# Shaping a minibinder against a DUF2258 domain-containing protein

The target was a DUF2258 domain-containing protein from the TACK group.

Target sequence: MPVQRFSLSLTCKGAIFKAKRWFYATFYSRASDNVKELNKKAWAEFSRKIIEQVNSRGAADKPARLAIEYEVGPNQEFKPISAHVEVFEMKSIDSFKVPAPGVEPEEKAKLTAELEALIRKAKESGLSLEELLKQLRTS

Starting binder sequence: GPLTPEEEARENARGLRIATRAANIMAANEKFRGLARSLRSIMSRPEPYVTAEIFLRTLAREAGLQ

This is the structural model for those sequences.
């Protein structure tokens, strides 16, 4: 029994759209004129039911993976059997920036400049930087 | 070469310890108390951070010790 599997989509709507494209490419563009309309009607009824179930579950905008079980009739008829809809939650587990080669991160440069200005201000206010450095290094 | 995440964490922790000691030394004199608070604020940032090496090198340079 044939099963068409589709890759993960960011939304159930996107998953159904992938399946629609597959359906038209497989069962509409290659079918005789008489069978084209039968197949289009079978798809419309099947996909409407999938959409109703997805909406009733509140899953329309959630990531999903779809698989369609079907049969093929002797005249290339599309005979849907079932749809398996796997619905996911998406959670960010990491976030980071990668600077381009030779680009210094502006935020780090600003932080370093703030430190330099602070140290210079302390020196101007009478703090002995040499004495401070000695104390930090003898520990 | 670039540090691994573990090496970065160790350098950040070392920098924070040194900055805290520097701020405590500075805060012993009332005229430097505000600057000590500013130093703690700068050095306590988790991203971006300033390593102990950068902090100590900046001190030496501003002191004229290179």
């Amino acid at each position: 029994m044939p099963v068409q599997r589709f890759s993960l989509s960011l939304t159930c709507k996107g998953a159904i759209f992938k399946a629609k494209r597959w359906f038209y490419a497989t069962f509409y563009s290659r079918a005789s004129d008489n069978v084209k309309e039968l197949n289009k009607k079978a798809w419309a009824e099947f996909s409407r039911k999938i959409i109703e179930q997805v909406n009733s579950r509140g899953a329309a905008d959630k990531p999903a993976r779809l698989a369609i079980e079907y049969e093929v009739g002797p005249n290339q008829e599309f005979k849907p059997i079932s749809a398996h809809v796997e619905v996911f939650e998406m959670k960010s587990i990491d976030s980071f920036k990668v600077p381009a080669p030779g680009v210094e991160p502006e935020e780090k440069a600003k932080l370093t400049a703030e430190l330099e200005a602070l140290i210079r201000k302390a020196k101007e206010s009478g703090l002995s930087l040499e004495e401070l450095l000695k104390q930090l290094r003898t520990s | 070469g670039p540090l691994t995440p573990e090496e970065e964490a160790r350098e950040n922790a070392r920098g924070l310890r040194i900055a805290t000691r520097a701020a405590n030394i500075m805060a012993a004199n009332e005229k430097f108390r505000g600057l000590a608070r500013s130093l703690r604020s700068i050095m306590s940032r988790p991203e971006p951070y300033v390593t102990a090496e950068i902090f100590l090198r900046t001190l030496a340079r501003e002191a004229g010790l290179q």

All structures and outcomes described here were computed, and none was confirmed by experiment.

## The interface rim and the hydrophobic face

The first step made the binder changes A23V+K31R. A23, in helix 1, had no lasting contact with the target, and K31, in the following loop, only grazed target S125. The variant was predicted to bind more tightly and became the incumbent, the design on which further changes were made. Neither new side chain added a contact, although binder I54 came to rest against target L111 as binder I42 left it. A subtle repacking may have helped, but the contacts gave no clear explanation.

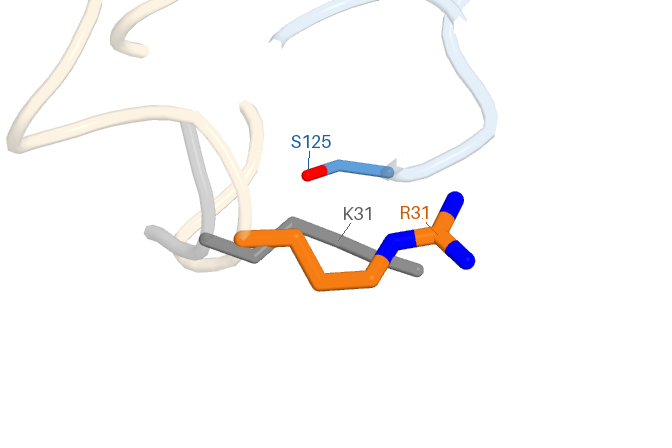
Binder change K31R beside target S125, with the old side chain gray, the new one orange and the target blue. These views use one predicted model apiece and draw its polar contacts as dashes; only those that persist from model to model count as bonds in the text.

Next came L39F+L56E. Binder L39, in helix 2, had rested on target L118, and binder L56, in helix 3, on target L136. Computed binding went down sharply, and the incumbent stayed. The variant could not be placed reliably on the target. A bulky ring at one leucine contact and a charge at another could each have disrupted the hydrophobic fit.

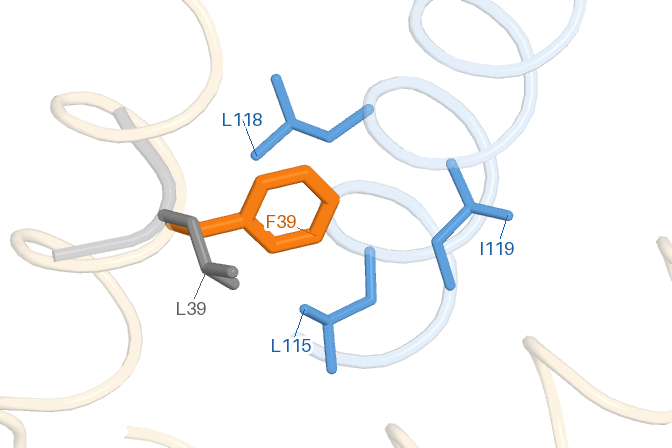
L39F with target L115, L118 and I119.

The third step combined R31Q+I54L. Binder R31 had brushed target S125, while I54, in binder helix 3, lay against target L111, T112 and L115. This design was predicted to bind more weakly. Q31 formed a hydrogen bond to the backbone of target S125, but L54 made only glancing contact with target T112 and L115. Leucine branches farther from the backbone than isoleucine and may have fitted this patch less well.

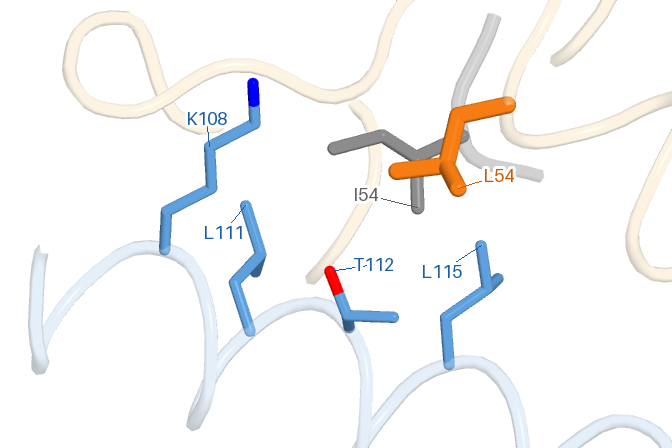
I54L with target K108, L111, T112 and L115.

Step four was I25L+F32M+L35F+R45V. In the binder, I25 had touched target L132 and Q135, F32 had covered target S125, G126 and L127, L35 had met target K121 and A122, and R45 had formed a salt bridge with target E114. Computed binding went down. L25 and M32 kept the same partners, and F35 added target L118 and S125, but V45 made no stable contact. The lost salt bridge was a plausible cost, though it was not tested alone.

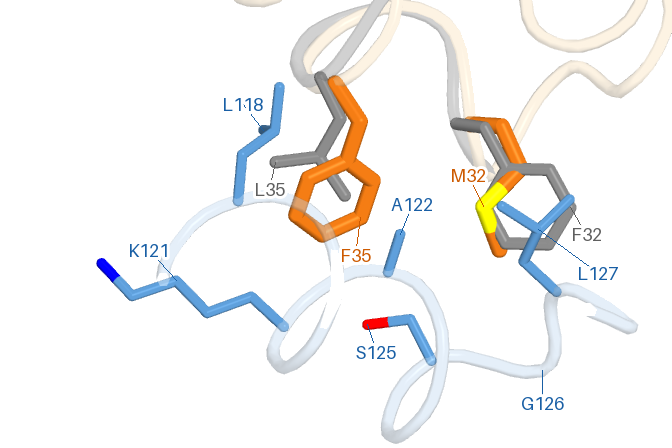
L35F+F32M with target L118, K121, A122, S125, G126 and L127.

## Around the target's C-terminal end

In R21W+F32H+I54K+L59T, the replaced binder R21 had leaned on target L136 and hydrogen-bonded to target S139 and the Q135 backbone. Binder F32 had covered target S125 to L127, I54 had met target L111, T112 and L115, and L59 had nestled among target I119, L129, L132 and L133. The variant was predicted to bind far more weakly, and no dependable complex emerged. Placing polar or charged groups at three largely hydrophobic sites probably made them costly to bury.

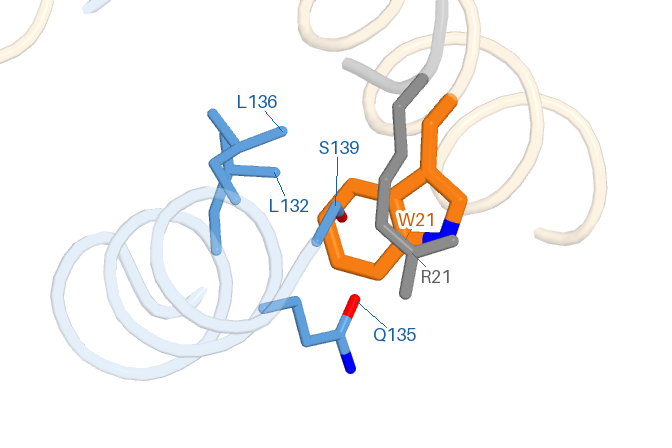
R21W with target L132, Q135, L136 and S139, the variant overlaid on the incumbent's pose.

The sixth step, A22L+R45I, altered a binder alanine lying against target L136 and the arginine paired with target E114. Computed binding fell steeply, leaving the binder's position uncertain. Isoleucine could not have kept the salt bridge, and leucine may have fitted poorly where a methyl group had sufficed, but their shares of the loss could not be separated.

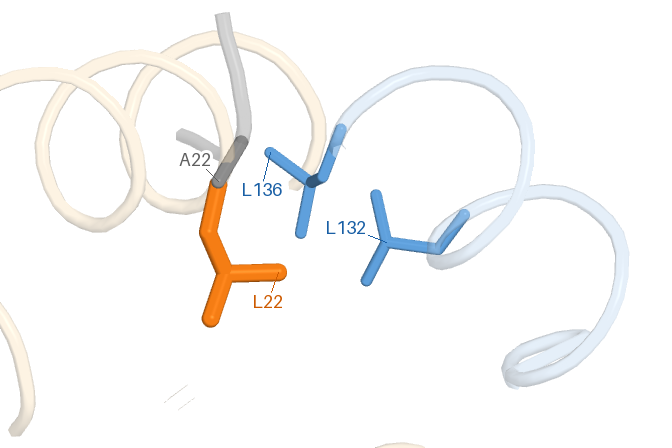
A22L with target L132 and L136.

R21M+S38L+L39I+F55I involved all three binder helices. R21 had engaged target Q135, L136 and S139, S38 had skimmed target L118, L39 had pressed on that same leucine, and F55 had touched target L115 and I119. Much weaker binding was predicted, with no trustworthy arrangement of the two chains. The loss of arginine's hydrogen bonds or the reshaping of the surface around target L118 could have been responsible.

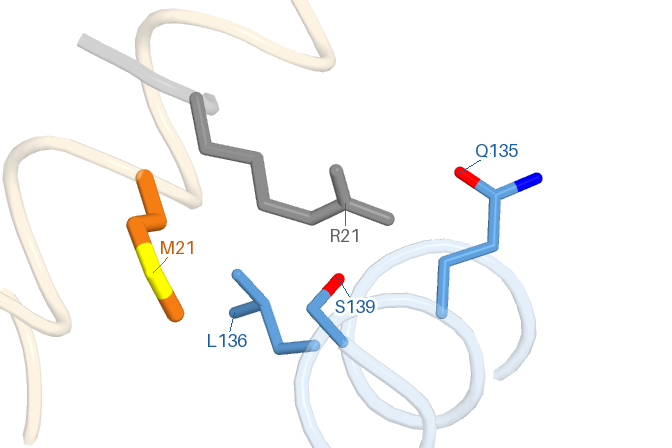
R21M with target Q135, L136 and S139.

## Along the target helix from E107 to S125

Step eight introduced L39P+R45F+E62D+A63M. Binder L39 and R45 had contacted target L118 and E114, respectively, and A63 had touched target L129. Binder E62 had lain against target I119, near the like-charged E116, forming a salt bridge with target R120 and a backbone hydrogen bond with target K123. Computed binding went far down, and the new contacts could not be read with confidence. Proline was a natural suspect because it interrupts a helix's backbone hydrogen bonds, although two salt bridges were also at stake.

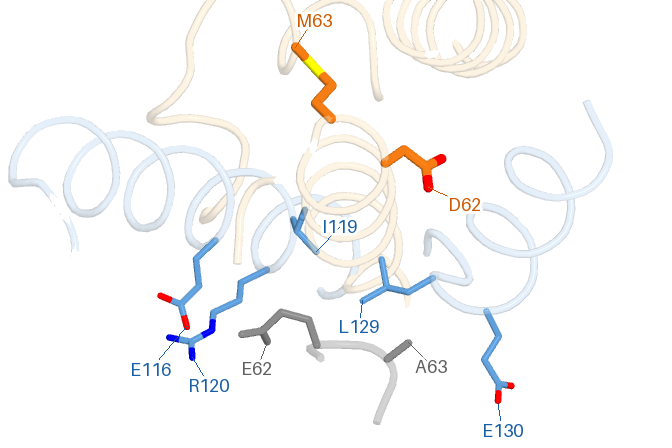
E62D+A63M with target E116, I119, R120, L129 and E130, the variant overlaid on the incumbent's pose.

Both changes in I54D+R57F lay in binder helix 3, where I54 had sat on target L111, T112 and L115 and R57 had just reached target T112. The design was predicted to bind much more weakly and had no well-defined placement. Burying aspartate's charge against two leucines was the likelier cause, though the added phenylalanine may have contributed.

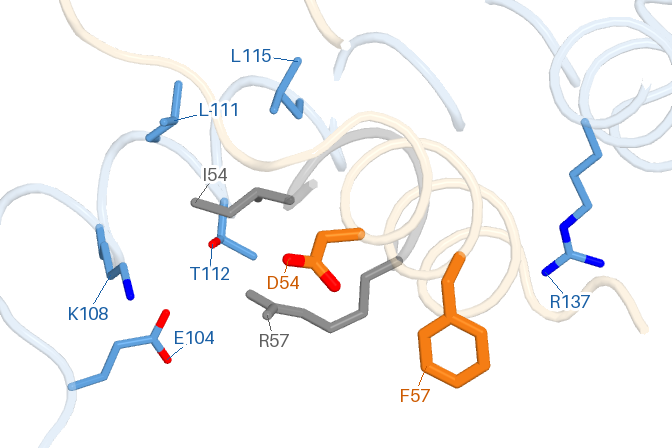
I54D+R57F with target E104, K108, L111, T112, L115 and R137, the variant overlaid on the incumbent's pose.

The tenth step was M26F+P46Y. M26, in binder helix 1, had touched target L127, whereas P46, in the loop after binder helix 2, had no consistent partner. Computed binding went up, and both changes joined A23V+K31R in the incumbent. F26 spanned target L118, L127 and L132, while Y46 lay against target E107 and L111 and hydrogen-bonded to target E114. One ring seemed to fill space among leucines and the other to extend the interface over a partly charged edge. Either or both could have supplied the gain.

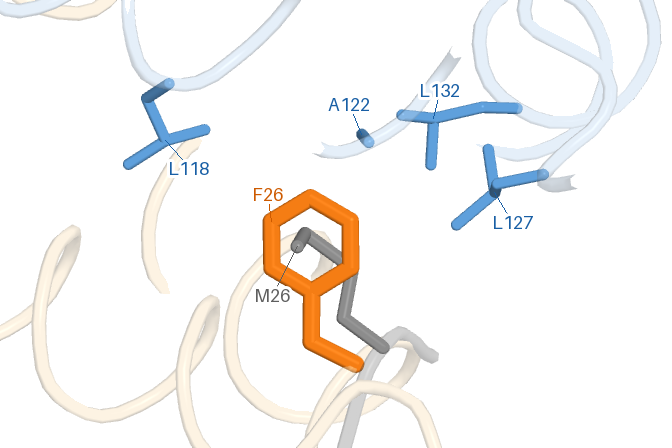
M26F with target L118, A122, L127 and L132.

## The surface shared by the two target helices

F32Y+F55A changed two binder phenylalanines. F32 had rested on target S125 and L127, and F55 on target L115, I119 and L136. Computed binding was essentially unchanged, so the incumbent was retained. Y32 kept both partners, A55 reached only target L115, and binder L56 picked up target L133. Despite its broad contacts, the ring at position 55 appeared dispensable here, unless the tyrosine or nearby repacking offset its loss.

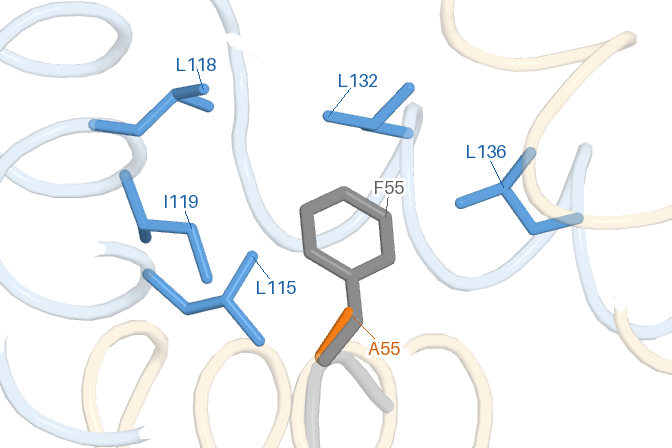
F55A with target L115, L118, I119, L132 and L136.

Step twelve, L35A+L59N, replaced one binder leucine touching target K121 and A122 and another surrounded by target I119, L129, L132 and L133. The variant was predicted to bind far more weakly, and its position on the target was unresolved. Like threonine earlier, asparagine probably suited the hydrophobic surroundings of position 59 poorly. Shortening L35 may have removed further support.

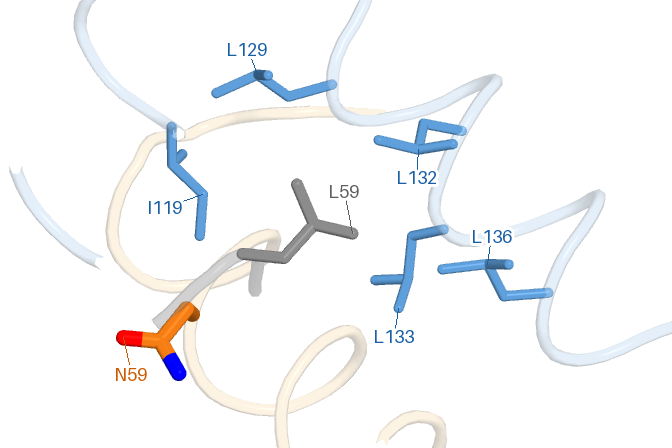
L59N with target I119, L129, L132, L133 and L136, the variant overlaid on the incumbent's pose.

R21W+I54M+L59S+R61K followed. Binder R21 had contacted target L136 and S139, I54 had met target K108, L111, T112 and L115, L59 had occupied the same hydrophobic cluster, and R61 had paired with target E116. Computed binding dropped a long way. W21 still touched both partners and K61 preserved the salt bridge, but M54 lost target K108 and L115, and S59 retained only target L133. Thinner packing along binder helix 3 was the likely reason, consistent with the earlier changes at positions 54 and 59.

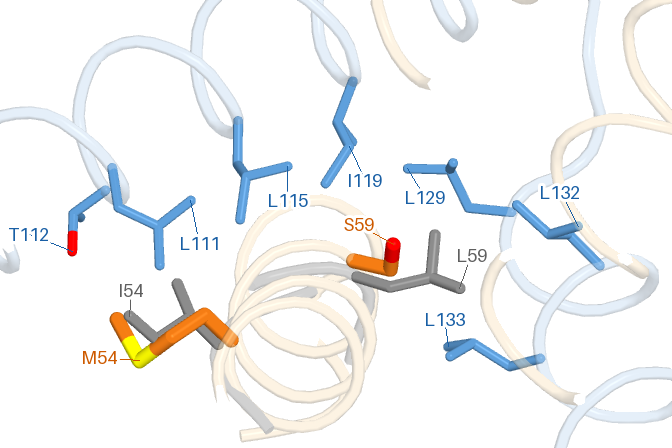
I54M+L59S with target L111, T112, L115, I119, L129, L132 and L133.

In A22R+L39M, the original binder residues had touched target L136 and L118, respectively. The pair was predicted to bind more weakly. R22 stayed against target L136, and M39 reached both target L115 and L118. Meanwhile, target L118 gained contact with binder L35 and lost it with binder F26. The longer side chains may have disturbed a well-fitted cluster even while adding a contact.

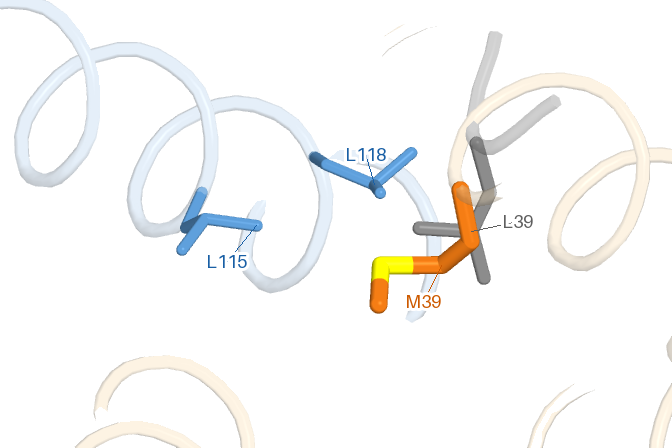
L39M with target L115 and L118.

## Binder helix 3 and its neighbors

Step fifteen made R31K+Y49R+E53M+T58L. Binder R31 had by then formed a hydrogen bond to the backbone of target S125. In binder helix 3, Y49 and E53 had no persistent target contact, while T58 touched target E116 and I119. The variant was predicted to bind more tightly and became the incumbent, restoring the original lysine at position 31. L58 kept threonine's partners and added target L115, whereas K31 only grazed target S125 and R49 and M53 stayed uninvolved. Binder E62 lost its salt bridge to target R120 and its hydrogen bond to target K123. Better hydrophobic packing at position 58 may have outweighed those losses, although that change was never isolated.

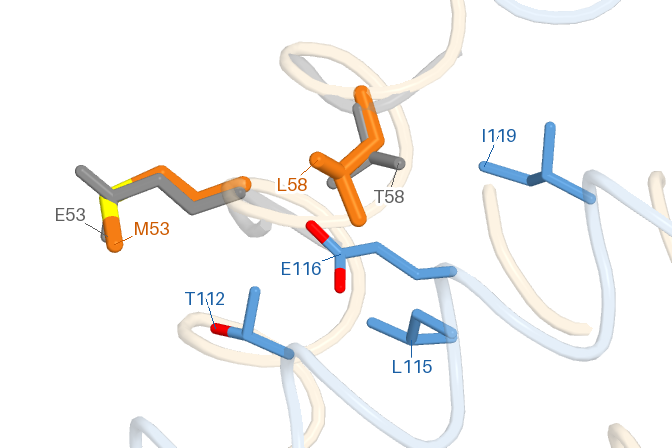
T58L+E53M with target T112, L115, E116 and I119.

The next step was I25N+L56Y. Binder I25 had lain against target L132 and Q135, and binder L56 against target L136. Computed binding went down heavily, and the incumbent stood. Y56 touched target L133, L136 and R137, hydrogen-bonding to the arginine, but N25 merely brushed target S139. Binder I18 and R21 both lost target L136, and R21 also lost its hydrogen bond to the target Q135 backbone. The polar asparagine, the larger tyrosine or both had probably unseated binder helix 1.

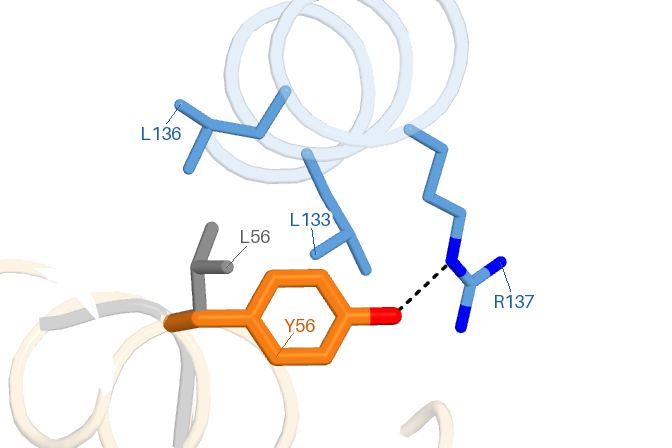
L56Y with target L133, L136 and R137.

## The whole interface

The best design came from step fifteen. It differed from the start by A23V+M26F+P46Y+Y49R+E53M+T58L and was predicted to bind far more tightly.

Final binder sequence: GPLTPEEEARENARGLRIATRAVNIFAANEKFRGLARSLRSIMSRYEPRVTAMIFLRLLAREAGLQ

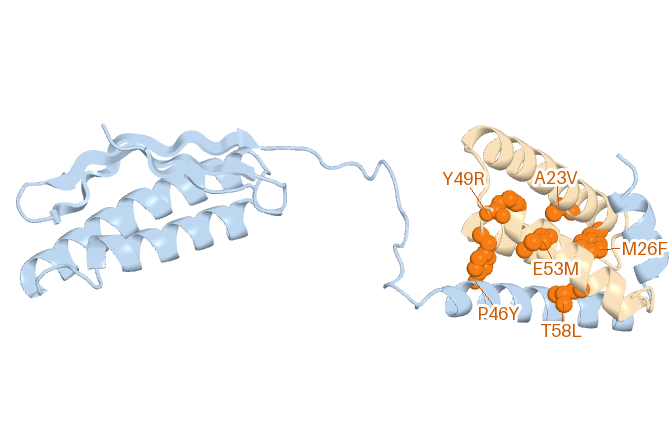
The final complex, with the target pale blue, the binder pale orange and the side chains that differ from the start as orange spheres.

The predictions favored a closely fitted hydrophobic face against the target's two leucine-rich helices. On binder helix 3, that meant leucine at 59 among target I119, L129, L132 and L133, and isoleucine at 54 against target L111, T112 and L115. Binder L39 covered target L118, I25 met target L132, and the small A22 shared target L136 with binder L56. Predicted gains accompanied aromatic rings at binder positions 26 and 46 and leucine at 58, while F32Y+F55A was tolerated. At the rim, the favored design kept polar links from binder R45 and Y46 to target E114, from R61 to target E116, and from R21 to the target Q135 backbone.

The predictions disfavored designs with polar or charged residues at binder positions 25, 54, 56 or 59, larger residues at 22, hydrophobic replacements for R21 or R45, or proline within helix 2. Even hydrophobic substitutes at 35, 39 and 54 appeared only in designs with weaker computed binding, suggesting that shape mattered as well as hydrophobicity. Because every step combined several changes, each of these single-position preferences remained an inference.